# Minibinder design against an Allobranchiibius CopG domain protein

Target sequence: MTTPASTQAAAEQTAVPRSPRGSNTHSSAAPAGTQRIATYWPHHELLPLARGAYVADLQRVPGSPDSFARWIGQAVRDYAHLTTDGRERAALEPVPGGEGKTLARPFNIPTDDVAAMHRAQRVDLEHNQVRSRSEFITRAIRAAIATARERAGGNLPEVKGRLPGPATRLGVPPA

Starting binder sequence: MSKERIKELKKKVKELKKELREKASGDENVEVELEDDEDDDRNVLVIFSDEIDESQLDMINLFDKIKFLRAVIREAEQ

The two are predicted to dock like this:
């Protein structure tokens, strides 16, 4: 009966799945002290650059974040600590050219870093600049990539496979 | 915050809602519900695509700006 179910009523039911999938807040609770935040990556190439920046910072900066989500949080906090003028003038990694689709990825971002962003958004508003959360995060990430690239002498590593995390920290053995 | 600043922000919210409605009306993969009054907790934006194009990202940014400004206004009126 699968094939005969292609009546006009079935065609109208096909439209129904379009509505429900985007509406649910989901089950998987964010770890304590974090918030699940959707991030948007214009053109797919920006995410590989951010992954490279994270690894470059791990290699060069003592005490740098040891997970990608915390690296994003640090990027947001650092950008939020600039003044409104500093944020407007920050050196940002170029978005790779071309007409690509934006990639949506959720990350669990430390609550304190999100709060810093919200405070900075209000400061920007006092200077008549309205930045969305998504714009703020993307600019913060682009600034962090540019900074990591500068520290690394112009080149970011290409990350093959999984990103290093707390348990896989760059081959350092347990004490 | 002054009453004049609050009124200015409310006008900006109306402009952003108008812009978002216009953009969404041109995209069959987007549905939007924006309240005309100050009860913005019921505003909804749904995008049916797995991959987001530039116009849809603009709509997400507009929606987020509306939410942010309404939170600021709500605080100021408390």
């Amino acid at each position: 009966m699968t094939t005969p179910a292609s009546t006009q009523a079935a065609a109208e039911q096909t439209a129904v799945p379009r509505s429900p999938r985007g509406s649910n807040t989901h089950s998987s609770a964010a770890p304590a002290g974090t918030q699940r935040i959707a991030t948007y990556w214009p053109h797919h190439e920006l995410l590989p650059l951010a992954r490279g920046a994270y690894v470059a910072d791990l290699q060069r900066v003592p005490g740098s974040p040891d997970s990608f989500a915390r690296w994003i949080g640090q990027a947001v906090r650092d950008y939020a600590h600039l003044t409104t003028d500093g944020r407007e003038r920050a050196a940002l990694e170029p978005v790779p050219g071309g007409e690509g689709k934006t990639l949506a990825r959720p990350f669990n971002i430390p609550t304190d870093d999100v709060a810093a962003m919200h405070r900075a958004q209000r400061v920007d508003l006092e200077h008549n600049q309205v930045r969305s959360r998504s714009e703020f995060i993307t600019r913060a990430i682009r600034a962090a990539i540019a900074t990591a690239r500068e520290r690394a002498g112009g080149n970011l590593p290409e990350v093959k496979g999984r990103l290093p995390g707390p348990a896989t920290r760059l081959g350092v053995p347990p004490a | 915050m002054s009453k004049e600043r609050i009124k200015e922000l409310k006008k900006k919210v109306k402009e952003l809602k108008k812009e978002l409605r216009e953009k969404a009306s041109g995209d069959e993969n987007v549905e939007v519900e924006l309240e005309d009054d100050e009860d913005d907790d019921r505003n909804v934006l749904v995008i049916f695509s797995d991959e987001i194009d530039e116009s849809q990202l603009d709509m997400i940014n507009l929606f987020d700006k509306i939410k942010f400004l309404r939170a600021v206004i709500r605080e100021a009126e408390q």

The target is a ribbon-helix-helix CopG domain-containing protein from Allobranchiibius, and the site has three parts. Target strand residues Tyr40 and Thr102 meet binder Ile52, in a loop, and Leu57, in helix 2, while binder Ile60 also rests on Tyr40. The target's polar Ser132–Glu135 stretch faces binder Asn61, Asp64 and Lys65. A patch around target Arg122, Leu125 and Val130 receives binder Phe68, Leu69, Val72 and Glu75, along with Arg5 and Leu9 from helix 1.

All structures here are computed rather than measured, as is every gain, loss or neutral result. Each candidate is built from, and compared with, the working design, meaning the best one so far.

## Helix 2 and the loop before it

The first candidate combines Leu57Ser with Asp64Tyr and gives a predicted loss. Leu57 lies against target Tyr40, Pro42 and Thr102, whereas serine keeps only Thr102, adding a hydrogen bond to it. Tyr64 trades the aspartate's contacts with target Ser132 and Ser134 for Tyr40 and Arg133, and the binder shifts. Reduced nonpolar cover at 57 or the missing charge at 64 could be responsible.

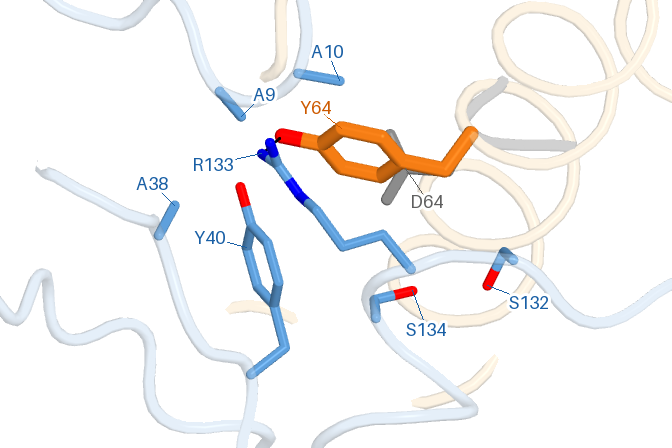
Asp64Tyr, with the old side chain in gray, the new one in orange, and target residues including Tyr40, Arg133 and Ser134 in blue. Each close-up shows one of several predicted models, with close polar atoms joined by dashes; the text goes by what most predictions agree on, which may be fewer bonds.

Asp53Gln with Asn61His leaves the prediction essentially unchanged. Position 53 only grazes the target in either form. Histidine moves the hydrogen bond at 61 from target Ser132 to Ser134 and stays against Glu135. The shifted binder also loses its Ile52 backbone bond to target Thr102 and its Asp64 contact with target Ser132, so some rearrangement appears tolerable. Neither edit is kept.

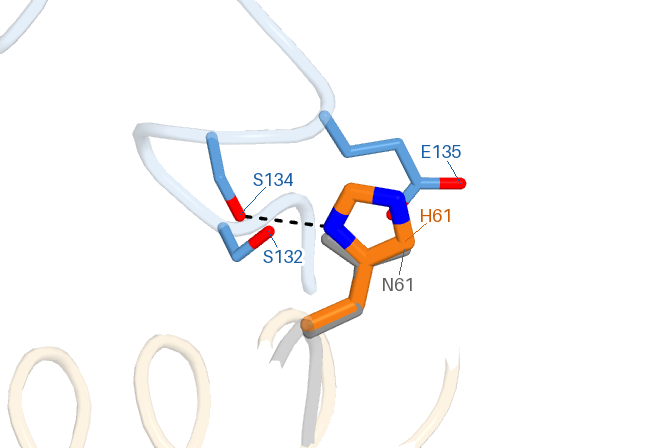
Asn61His beside target Ser132, Ser134 and Glu135.

For Phe48Leu and Glu51Leu, the predicted effect is neutral. Neither residue at 48 holds a lasting contact, and Leu51 leans on target Lys101 as the glutamate does, suggesting that a negative charge is dispensable there. The working design stays as it is.

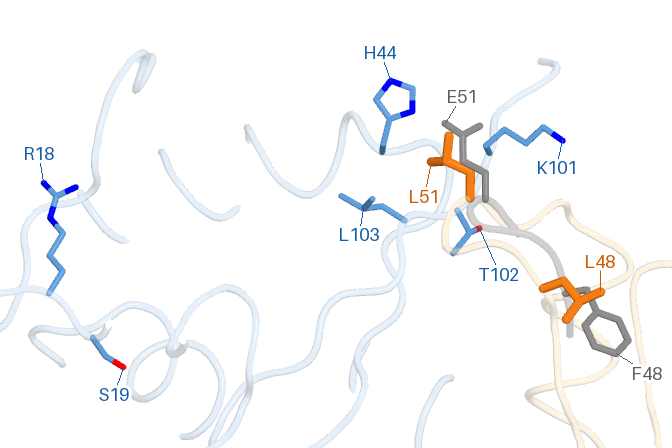
Glu51Leu and Phe48Leu, with target residues including Lys101, Thr102 and Leu103.

Glu28Asp plus Phe48Ser brings neither a predicted gain nor a loss and is set aside. Both positions lie in binder loops without consistent target contact before or after, which probably explains why even the aromatic ring can go.

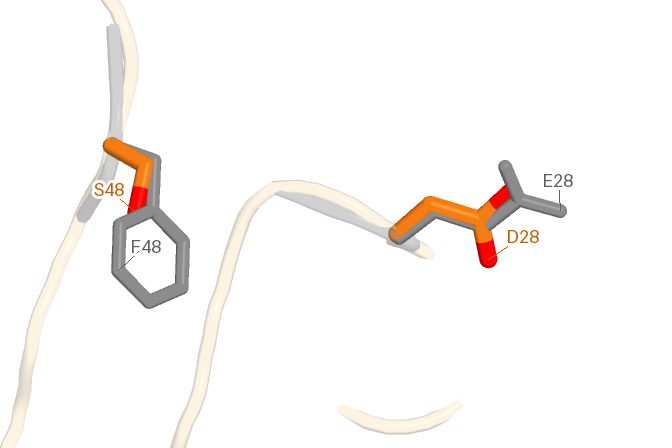
Phe48Ser and Glu28Asp, with no target residue near enough to be drawn.

## Helical contacts around target Leu125 and Tyr40

Arg5Tyr with Val72Trp produces a large predicted loss. Arg5 hydrogen-bonds to target Asn128 and the backbone of Leu125, while tyrosine merely brushes target Leu125 and Glu126. Trp72 still meets target Arg122 and Leu125, but is much bulkier than valine. Lost hydrogen bonds, crowding or both may explain the result.

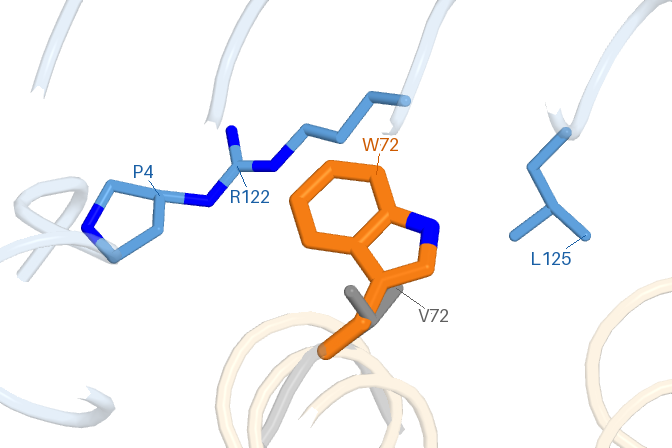
Val72Trp beside target Arg122 and Leu125.

Glu51Ser and Phe68Ser together cause a steep predicted loss. In the working design, Glu51 touches target Lys101 and the Phe68 ring spans target Gln121, Arg122 and Leu125. The candidate cannot be placed reliably, so its contacts are unknown. Removing the ring's broad nonpolar surface is a plausible cause, though that edit is not tested alone.

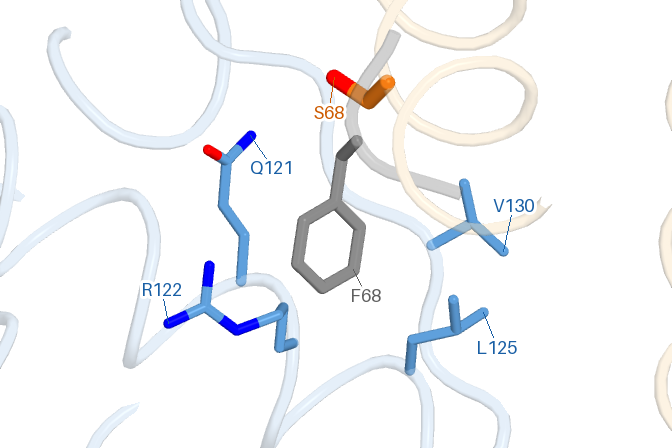
Phe68Ser with target Gln121, Arg122, Leu125 and Val130.

Pairing Ile60Leu with Lys65Arg leads to a large predicted loss. Leu60 still sits on target Tyr40, and Arg65 retains the lysine's packing against target Val130 and Ser132 and its salt bridge to Glu135. The binder moves, but these contacts do not explain the drop.

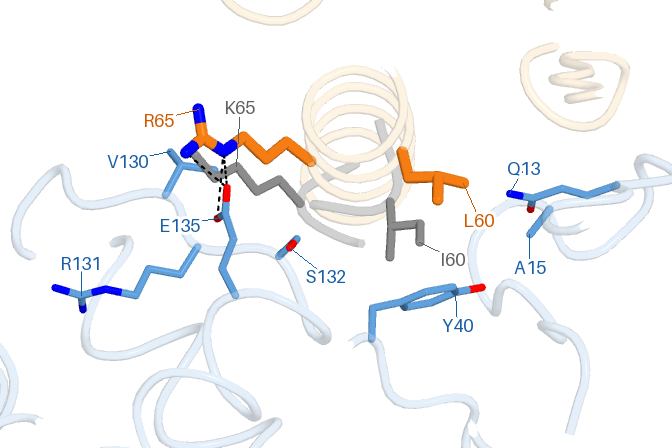
Lys65Arg and Ile60Leu, with target Tyr40, Val130, Ser132 and Glu135.

Glu31Arg with Leu57Met yields a predicted gain, and both edits enter the working design. Position 31, in strand 1, has no persistent target contact either way. Met57 keeps target Tyr40 but gives up Pro42 and Thr102 as the binder resettles. Flexible, nonpolar methionine may fit the aromatic ring better, although the charge reversal at 31 could also contribute.

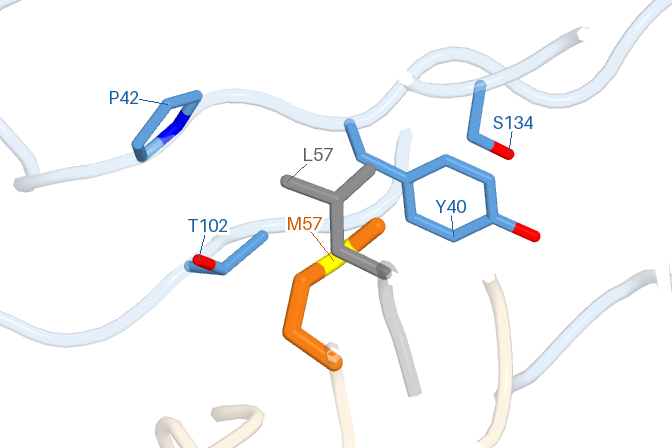
Leu57Met near target Tyr40, Pro42 and Thr102.

## Binder strand 2 and the adjoining loop

A candidate carrying Ile47Glu and Glu51Trp shows a predicted loss. Position 47 gives up a faint contact with target Pro17, while Trp51 reaches target His44 and Leu103 as well as Lys101. Binder Asp50 also gains a backbone hydrogen bond to target Ala104 and a salt bridge to target Arg105. The added contacts do not account for a loss; perhaps a charge in place of isoleucine unsettles the binder's strand.

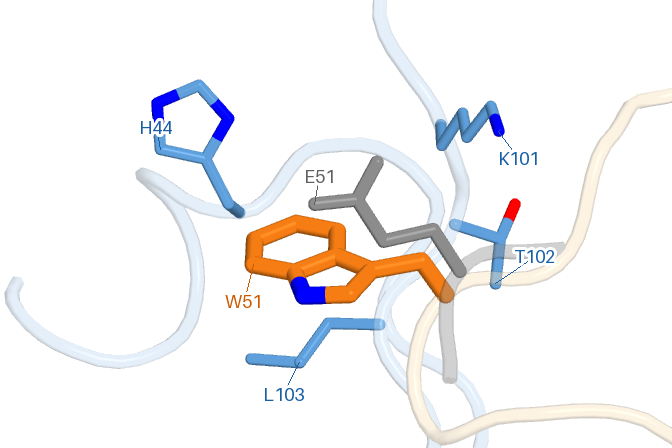
Glu51Trp among target His44, Lys101 and Leu103.

With Leu45Thr and Ile52Ser, the predicted loss is large. In the working design, Ile52 nestles against target Pro17, Tyr40 and Thr102 and pairs with the Thr102 backbone, but serine only skims target Gly100. Position 45 loses its backbone bond to target Thr14. The larger side chains may hold this segment in position for backbone pairing.

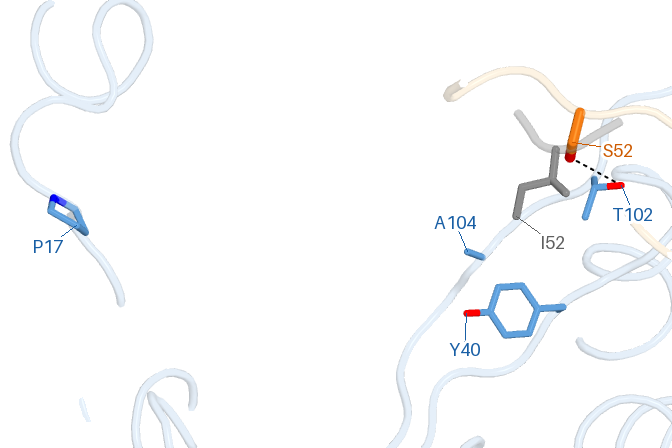
Ile52Ser with target Pro17, Tyr40 and Thr102.

## The patch at target Arg122, Leu125 and Val130

Val44Ile and Leu69Lys bring a large predicted loss. Val44 has only a glancing contact with target Ala11, whereas Leu69 covers target Leu125 and Val130. No dependable placement emerges for the candidate. A charge facing those two nonpolar residues seems the likelier problem.

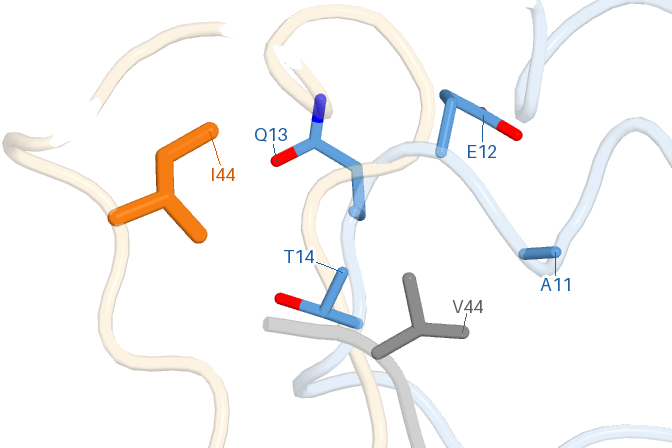
Val44Ile overlaid on the working design's pose, near target Ala11, Glu12, Gln13 and Thr14.

Lys67Met with Leu69Asn also ends in a heavy predicted loss. Lys67 scarcely reaches target Thr14, and the new contacts are unknown because the binder's position is uncertain. Two polar replacements of Leu69 now accompany large losses, suggesting that target Leu125 and Val130 need a nonpolar partner, though each candidate carries a second edit.

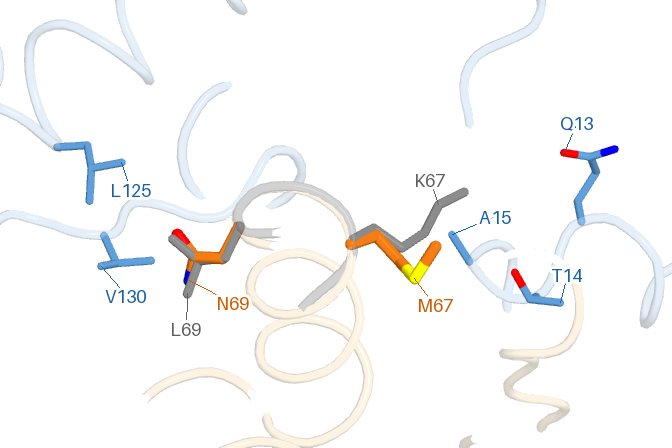
Lys67Met and Leu69Asn overlaid on the working design's pose, with target Thr14, Leu125 and Val130.

Combining Glu51Arg and Lys65Leu gives a large predicted loss. In the working design, Glu51 meets target Lys101, and Lys65 lies on target Val130 and Ser132, by now without its salt bridge. The candidate has no trustworthy pose. Arginine might repel target Lys101, and leucine might suit the partly polar surroundings of 65 poorly.

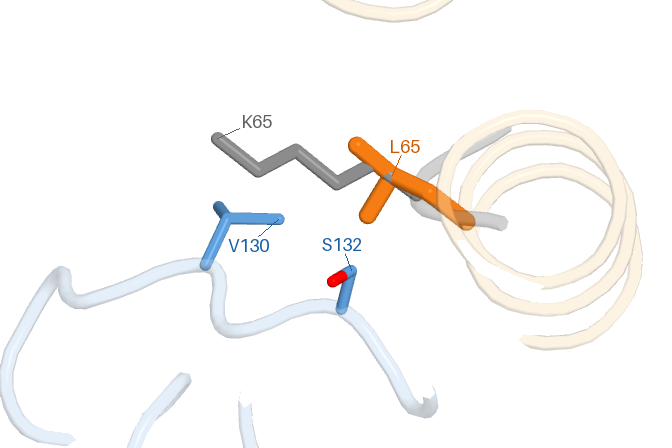
Lys65Leu overlaid on the working design's pose, beside target Val130 and Ser132.

Ile52Val plus Glu75Tyr results in a severe predicted loss. The shorter valine preserves the packing and backbone bond with target Thr102 but no longer reaches Pro17 or Tyr40. Tyr75 forfeits the salt bridge to target Arg122 and finds no stable replacement. Both ends of the interface lose contacts, and either could matter.

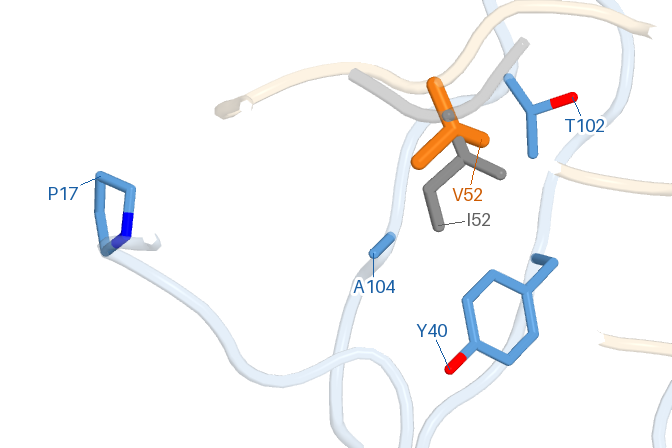
Ile52Val with target Pro17, Tyr40 and Thr102.

From Glu51Gln and Val72Lys comes another large predicted loss. Gln51 maintains contact with target Lys101. Lys72 still lies against target Arg122 and Leu125, but puts a positive charge beside the arginine, and binder Phe68 loses its contact with that residue. Repulsion is a reasonable explanation. The working design still carries only Glu31Arg and Leu57Met.

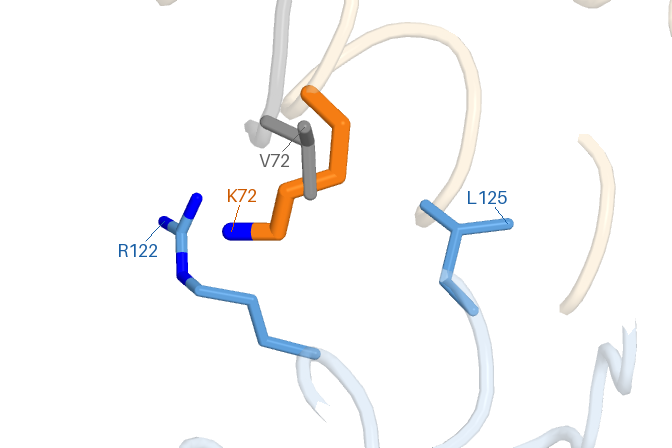
Val72Lys next to target Arg122 and Leu125.

## The target's polar stretch and strands

Asp64Glu with Lys65Arg gives a predicted gain, and both edits are carried forward. Glu64 leaves target Ser132, keeps a hydrogen bond to Ser134, and adds a salt bridge to Arg133 and bonds to the Arg133 and Ser134 backbone. Its extra carbon plausibly lets the acid reach the start of this target helix, where exposed backbone amides suit a negative charge.

Arg65 stays on target Val130 and Ser132, adds a bond to the Val130 backbone and restores the salt bridge to target Glu135. Because Lys65Arg also appears in the large loss with Ile60Leu, arginine cannot be credited on its own.

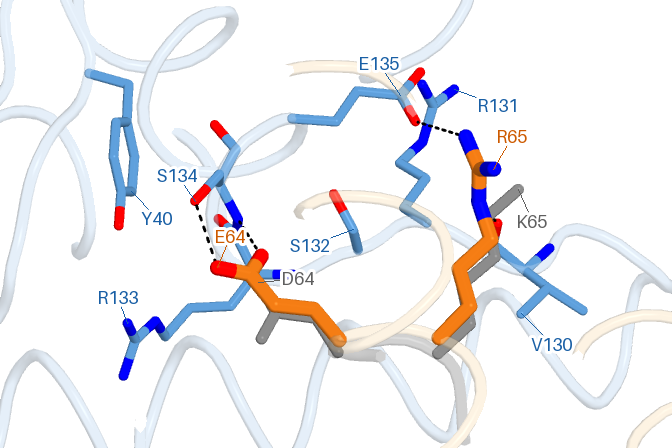
Asp64Glu and Lys65Arg against target Val130, Ser132, Arg133, Ser134 and Glu135.

Ser49Thr and Asp50Glu make no appreciable predicted difference and are not adopted. These loop positions go from no regular contact to marginal ones, with target Ala9 and Thr102 respectively, probably too light to matter.

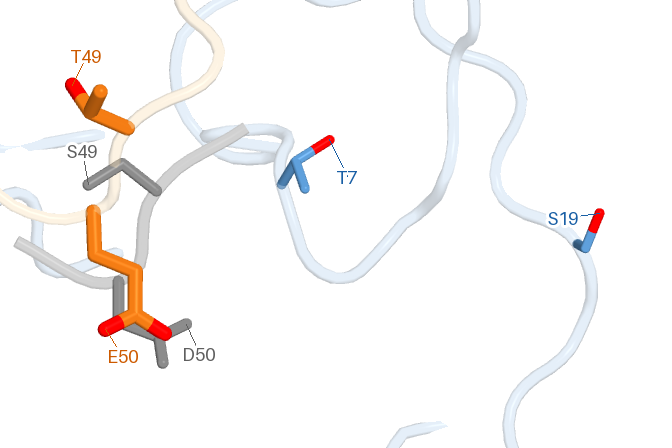
Ser49Thr and Asp50Glu with target Thr7 and Ser19.

Phe48Lys with Ile60Val is predicted to be about level with the working design, which is retained. Position 48 again forms no lasting contact, and Val60 still rests on target Tyr40. Valine and isoleucine both branch next to the backbone, unlike leucine, so shape might explain the contrast with Ile60Leu, although the accompanying edits differ.

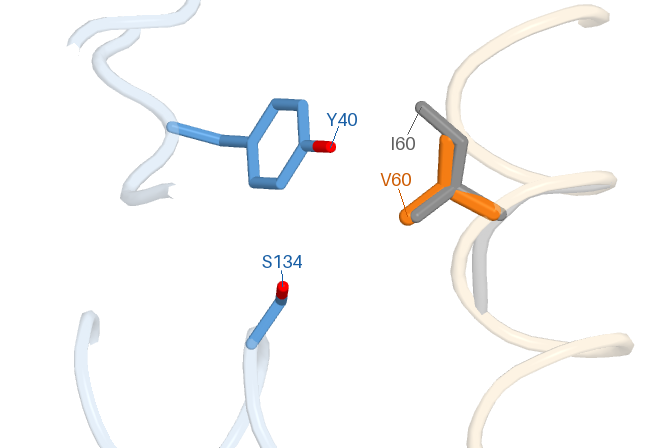
Ile60Val near target Tyr40 and Ser134.

## The whole interface

The best design overall carries Glu31Arg, Leu57Met, Asp64Glu and Lys65Arg. It shows a predicted gain over the start, and its interface is modelled with confidence.

Final binder sequence: MSKERIKELKKKVKELKKELREKASGDENVRVELEDDEDDDRNVLVIFSDEIDESQMDMINLFERIKFLRAVIREAEQ

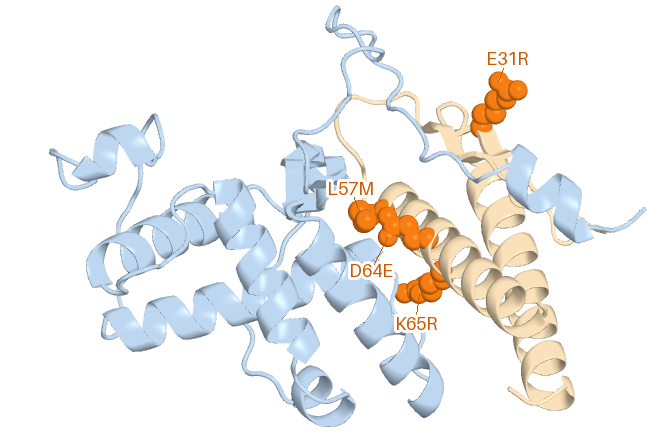
The final complex, with the target in pale blue, the binder in pale orange and side chains that differ from the start as orange spheres.

The predictions favor a polar center flanked by nonpolar contacts, with the caveat that every edit comes paired with another. At target Tyr40, they favor binder Ile52, which also pairs with the target Thr102 backbone, methionine at 57, and isoleucine or valine at 60. In the center, they favor binder Glu64 and Arg65 together, complementing target Arg133 and Glu135, with a hydrogen-bonding side chain at 61. Around target Leu125, they favor an aromatic ring at binder position 68, leucine at 69 and a small nonpolar residue at 72, bordered by the hydrogen bonds of Arg5 and the salt bridge of Glu75.

Binder position 48 tolerates varied side chains. The edits to avoid, judging by the predicted losses, are those that shrink Ile52, put polar residues at 57, 68 or 69, remove the charge at 64 or 65, or bring bulk or positive charge to 72.